# Shaping a nanobody around a glutamate on a competence protein

A glutamate sits on a strand of the target, a competence protein from Pontibacillus, where two loops of a 126-residue nanobody meet. One loop reaches for its side chain and the other for its backbone.

Target sequence (possibly a single domain of the protein): MNKNNEILTLEKDIVTPSTMVLAPYHHEWYQATIIDRYAGEIYSEETTSKIIESSCLHWSSAPEGIRRAMRFQLGFHKKSPLAIQPELDLFGFPTISPEQFGCYWIFPRHVWKKGGDKNRSYIIFRNQVRMEFPISYYVLNKQYQRTCEIYFKYKMAIAEQ

Starting nanobody: QVQLVESGGGLVQAGGSLRLSCAASGRISSLGVIGWFRQAQGKEREFVATISWGLAVEYYTNSVKGRFTISRDDATNTVYLQMNSLKPEDTAIYYCAALLPTRRLYVYNPDSYDYWGQGTQVTVSS

That glutamate is the target's E41. The binder's CDR2 hydrogen-bonds to it and also runs along the target strand bearing R130 and E132, while CDR3 follows the target from A39 to Y43. Numbering is sequential along each chain, with no antibody scheme applied.

Every structure and verdict here is a model's prediction of the interface, and none is a laboratory measurement. At each step, a script mutates the incumbent, the best design so far, and the variant is compared with it.

## 1. R103P

The binder's R103, in CDR3, forms a salt bridge with target D13 and a backbone hydrogen bond with target Y43. With proline here, the variant comes out level in silico, and the starting design stays.

Proline loses both interactions and only grazes target Y30 and Y43. Its ring may compensate by stiffening the loop, but the contacts do not explain the tie.

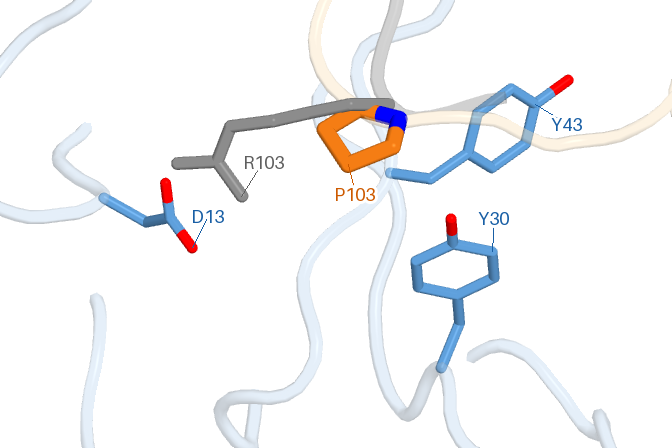
R103P beside target D13, Y30 and Y43, with the old side chain in gray, the new one in orange and target residues in blue. Each close-up shows one of several predicted models, with close polar atoms joined by dashes; the description keeps to bonds found in a majority of the models.

## 2. L100A+T102Y

In CDR3, L100 has no lasting contact with the target, and T102 brushes target Y30 and Y43. The pair outperforms in silico and becomes the incumbent.

A100 stays clear of the target, while Y102 adds just a faint touch on target E6. Neither mutation is tested alone, and so small a change in contacts leaves the gain unexplained.

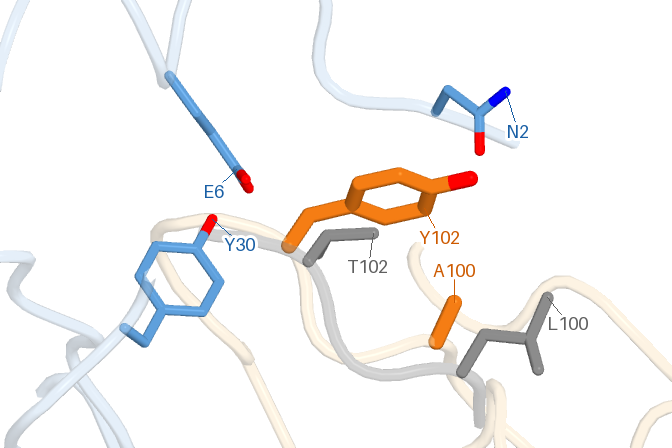
L100A+T102Y with target N2, E6 and Y30.

## 3. Y113G

Y113, late in CDR3, makes no steady contact with the target. Removing its side chain leaves the design on a par with the incumbent, which is kept.

Glycine makes no contact either, suggesting that the interface has little use for this ring.

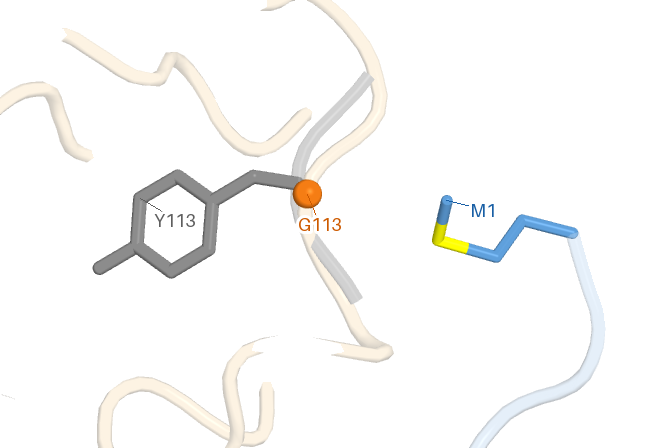
Y113G with target M1.

## 4. L105F

L105 in CDR3 rests against target E41 and Y43, and its backbone hydrogen-bonds to that of E41. Phenylalanine underperforms in silico.

The ring meets the same residues, but the backbone bond disappears. Elsewhere, binder L55 gains contact with target I35 and binder E58 loses its packing against target R130. The bulkier side chain probably pushes CDR3 away from the strand it pairs with.

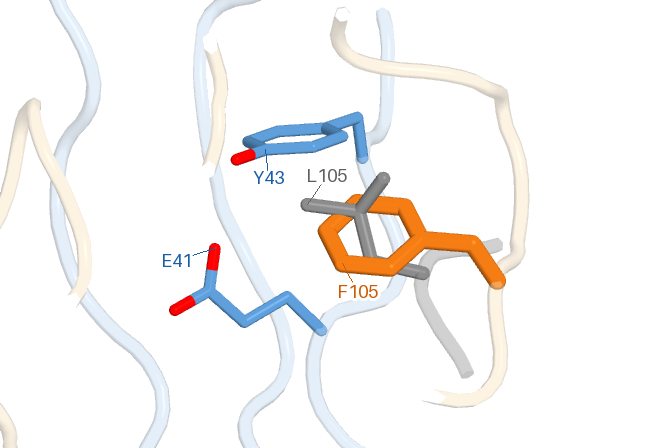
L105F with target E41 and Y43.

## 5. S52R+E58L

Both positions lie in CDR2. S52 hydrogen-bonds to target E41, while E58 holds target R130 through a backbone hydrogen bond, packing and a salt bridge. This variant underperforms by a wide margin.

The model cannot place it with confidence. Arginine could complement E41 in charge but may be too long for a serine's space, and leucine cannot form the salt bridge. Either could be responsible.

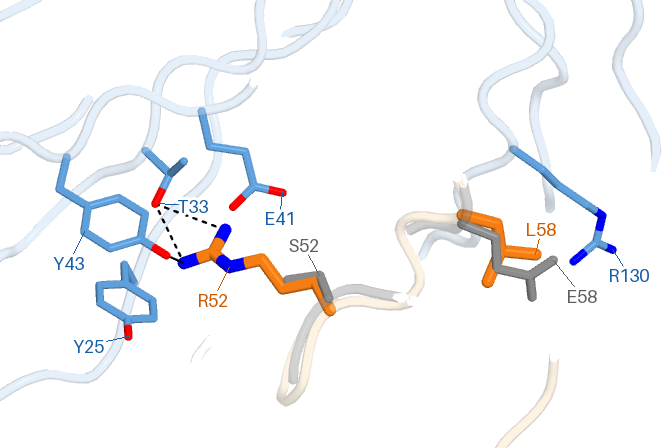
S52R+E58L with target Y25, T33, E41, Y43 and R130.

## 6. S112L+D114E

Toward the end of CDR3, S112 skims target K3 and D114 has no persistent partner. The result is a draw in silico, so neither mutation is carried forward.

Neither new residue engages the target, although binder R103 picks up a backbone hydrogen bond to target Y30. This end of the loop seems tolerant.

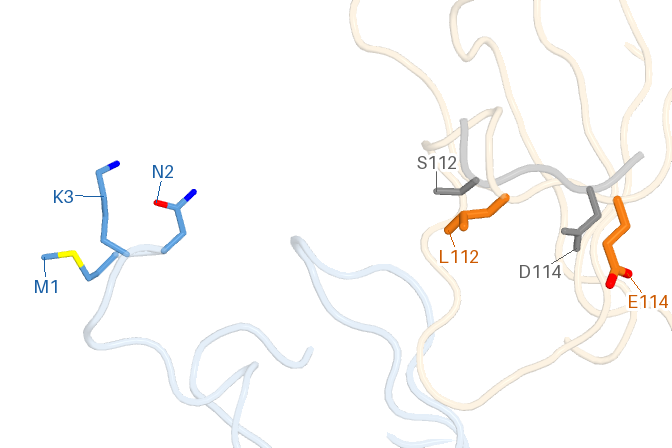
S112L+D114E with target M1, N2 and K3.

## 7. A56E+R103I

A56 in CDR2 lies against target E132, and their backbones share a hydrogen bond. R103 in CDR3 bridges to target D13 and bonds to the backbone of target Y43. Changing both makes the design underperform heavily.

No reliable binding mode emerges. A glutamate next to E132 could be repelled, and isoleucine gives up the charge pairing with D13. Step 1 tolerated losing that pairing, so its loss alone is an unlikely explanation.

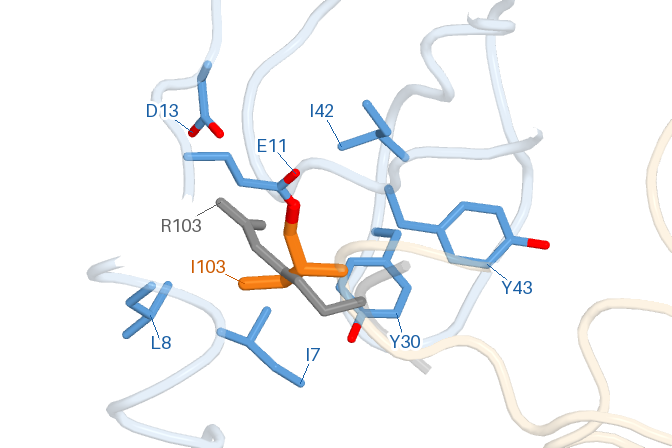
R103I with target I7, L8, E11, D13, Y30, I42 and Y43.

## 8. E58M+D114L

E58 in CDR2 has its backbone bond, packing and salt bridge with target R130, whereas D114 in CDR3 sits clear of the target. In silico, the combination underperforms.

M58 keeps the backbone bond and the packing but has no charge to offer, and L114 remains unengaged. Binder L55 gains contact with target A23, while binder L105 loses its packing with target E41. The missing salt bridge is a plausible cause, though D114L may contribute.

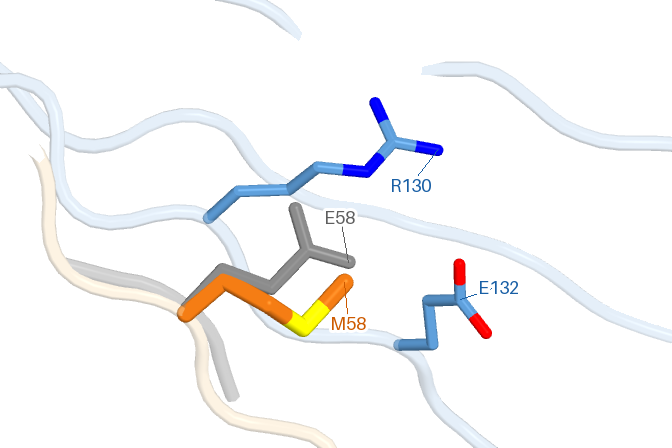
E58M with target R130 and E132.

## 9. L55G

L55 in CDR2 nestles against target Y25 and T33. The glycine variant severely underperforms the incumbent.

Its position on the target becomes uncertain. Because this is a lone mutation, it points directly to position 55: glycine probably leaves a hydrophobic patch uncovered and may also loosen the loop.

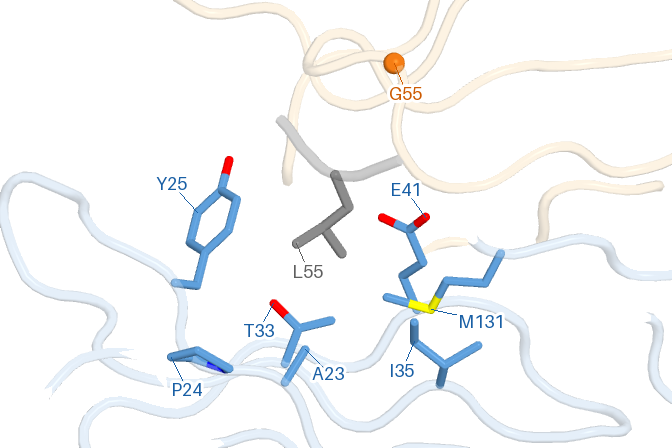
L55G laid onto the earlier design's pose, with target A23, P24, Y25, T33, I35, E41 and M131.

## 10. L55R+E58L

These CDR2 mutations replace L55, which leans on target Y25 and T33, and E58, the partner of target R130. Together they underperform badly in silico.

The prediction settles on no trustworthy arrangement. Arginine brings a charge to a largely nonpolar patch, while leucine removes one that complemented R130. E58L also appeared in step 5, but never alone, so the blame cannot be divided.

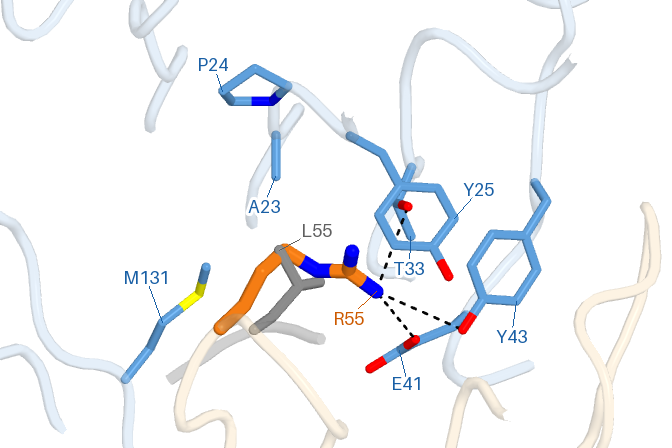
L55R with target A23, P24, Y25, T33, E41, Y43 and M131.

## 11. Y108A

Y108 in CDR3 makes only glancing contact with target R37, Y38, N127 and V129. Trimming it to alanine yields a design that underperforms by a long way.

The model loses confidence in how the nanobody docks. Such light contacts hardly account for that. The ring may fill space between the target's loops or support the fold of CDR3 itself.

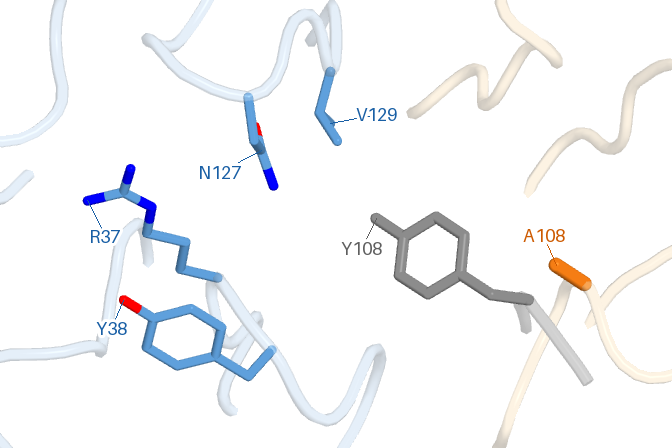
Y108A with target R37, Y38, N127 and V129.

## 12. S52T+G54R

In CDR2, S52 hydrogen-bonds to target E41 and G54 just reaches target Y25. The double mutant underperforms in silico.

T52 keeps the bond and adds packing against E41. R54 lies along target Y25 and hydrogen-bonds to target T33 and the backbone of P24. However, binder L55 trades target Y25 for M131, binder A56 loses its backbone bond to target E132, and binder Y59 loses its packing with E41. The added bulk seems to win new contacts by displacing more useful ones.

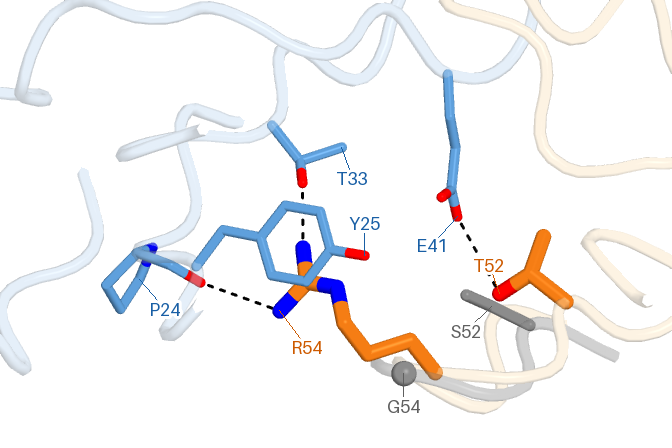
S52T+G54R with target P24, Y25, T33 and E41.

## 13. A56P

A56 in CDR2 sits against target E132, joined to it by a backbone hydrogen bond. Proline outperforms by a large margin in silico, giving a new incumbent.

P56 makes the same contacts, and the only other change is that binder P101 eases away from target Y43. Proline restricts backbone rotation while leaving its carbonyl free to accept a hydrogen bond, so it may hold CDR2 in a shape that already fits the target strand.

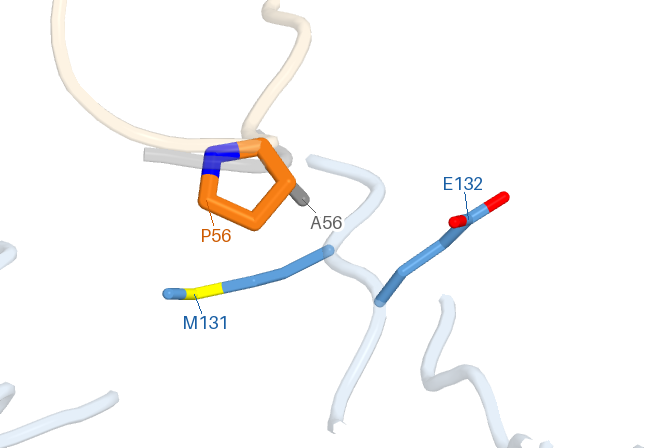
A56P with target M131 and E132.

## 14. P56R+P101W

P56 in CDR2 packs and pairs with target E132, while P101 in CDR3 now only brushes target Y43. Against the incumbent, this variant underperforms.

W101 settles against target Y30 and Y43, but R56 loses E132 and merely grazes target R130. Binder R103 gains packing with Y43, and binder V107 loses it with target G40. Giving up the proline and its backbone bond probably outweighs anything the tryptophan adds, though the effects are not separated.

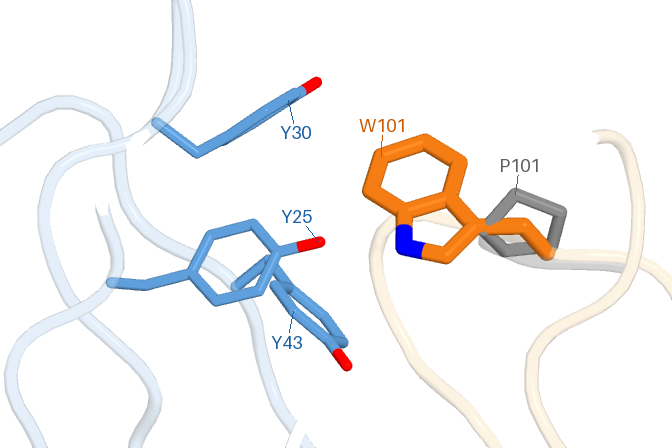
P101W with target Y25, Y30 and Y43.

## 15. Y59R+P101Y

Y59 in CDR2 hydrogen-bonds to target E41 and lies against both E41 and V129. P101 in CDR3 lightly touches target Y43. The pair underperforms drastically in silico.

No dependable complex is predicted. Arginine may be a poor substitute for a ring that provides both flat packing and a well-placed hydroxyl, although a cost from Y101 cannot be excluded.

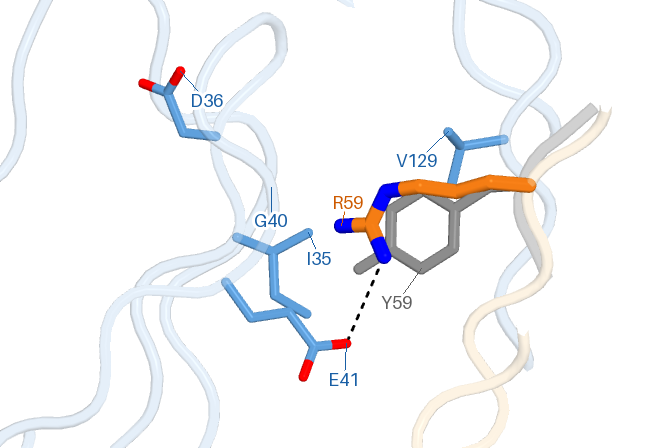
Y59R with target I35, D36, G40, E41 and V129.

## 16. R103F

R103 in CDR3 still has its salt bridge to target D13 and its backbone bond to target Y43. With phenylalanine, the design greatly underperforms.

Both interactions vanish, leaving faint contacts with target T9, Y30, I42 and Y43. New packing of binder L55 against target A23 and binder P101 against Y43 does not compensate. Proline lost the same bonds without penalty in an earlier design, so the trouble may be a bulky ring that neither replaces them nor stiffens the loop.

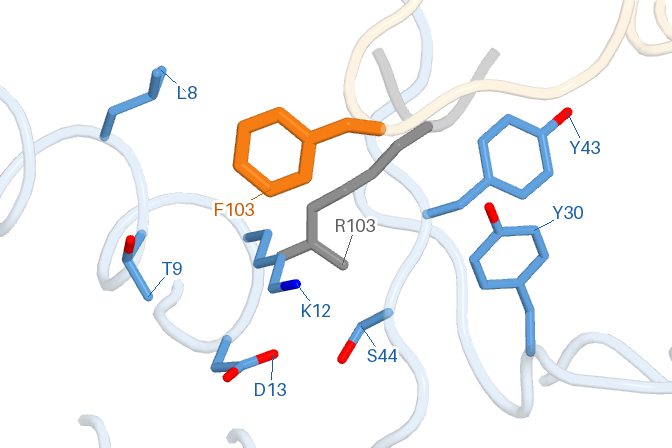
R103F with target L8, T9, K12, D13, Y30, Y43 and S44.

## 17. I28T+P101F

I28 in CDR1 has no stable contact with the target, and P101 in CDR3 skims target Y43. This variant outperforms in silico and takes over as the incumbent.

T28 stays out of the interface, while F101 nestles against target Y30 and Y43. Binder R103 also comes to rest against Y30, and target N4 gains packing from binder Y106 and a hydrogen bond from binder S112. Aromatic packing is a plausible source of the gain, and would fit steps 14 and 15 if the accompanying mutations did the harm there. Still, P101F is never isolated from I28T.

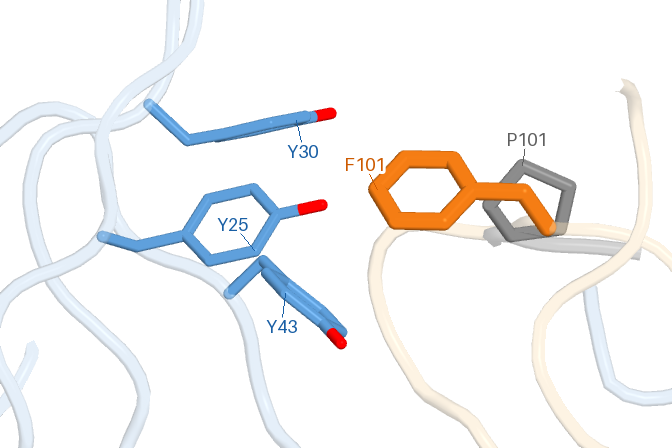
P101F with target Y25, Y30 and Y43.

## 18. L99P+Y108H

Within CDR3, L99 grazes target N4, and Y108 now sits firmly against target Y38. In silico, the variant underperforms by a great deal.

The model finds no convincing placement. Histidine is smaller and more polar than tyrosine, which fits the sensitivity seen in step 11, but proline could also distort the base of the loop.

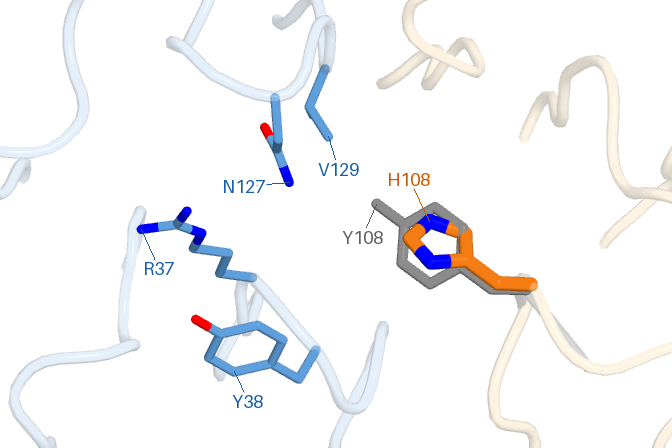
Y108H laid onto the earlier design's pose, with target R37, Y38, N127 and V129.

## What this target wants

The best design is the incumbent from step 17, carrying I28T+A56P+L100A+P101F+T102Y. It far outperforms the starting nanobody in silico, and its interface is predicted with confidence.

Final nanobody: QVQLVESGGGLVQAGGSLRLSCAASGRTSSLGVIGWFRQAQGKEREFVATISWGLPVEYYTNSVKGRFTISRDDATNTVYLQMNSLKPEDTAIYYCAALAFYRRLYVYNPDSYDYWGQGTQVTVSS

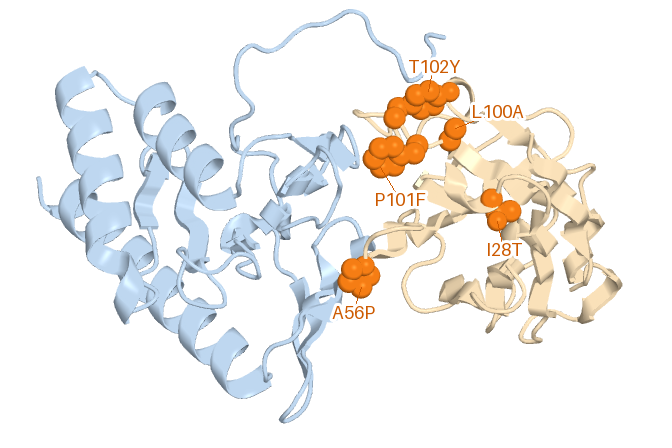
The whole final complex, with the target in pale blue, the binder in pale orange and side chains that differ from the start as orange spheres.

The predictions favor a binder that pairs its backbone with two target strands: CDR2 positions 56 and 58 with target E132 and R130, and CDR3 positions 103 and 105 with target Y43 and E41. Proline at 56 is the clearest single improvement.

Around that backbone pairing, they favor a small hydroxyl at binder position 52 and tyrosine at 59 for target E41, leucine at 55 for target Y25 and T33, and leucine over phenylalanine at 105. Glutamate looks preferable at 58, although its salt bridge is absent from the final model. Arginine at 103 complements target D13, phenylalanine at 101 appears to suit target Y30 and Y43, and tyrosine at 108 is worth keeping beside target Y38.

The changes to avoid are stripping the side chain from binder position 55 or 108 and putting a bulky ring at 103 or 105. Crowding CDR2 with long, charged residues also fares poorly, though that evidence comes from paired mutations. Positions 112 to 114 look more forgiving. Throughout, extra contacts seem to help only when the backbone pairing survives.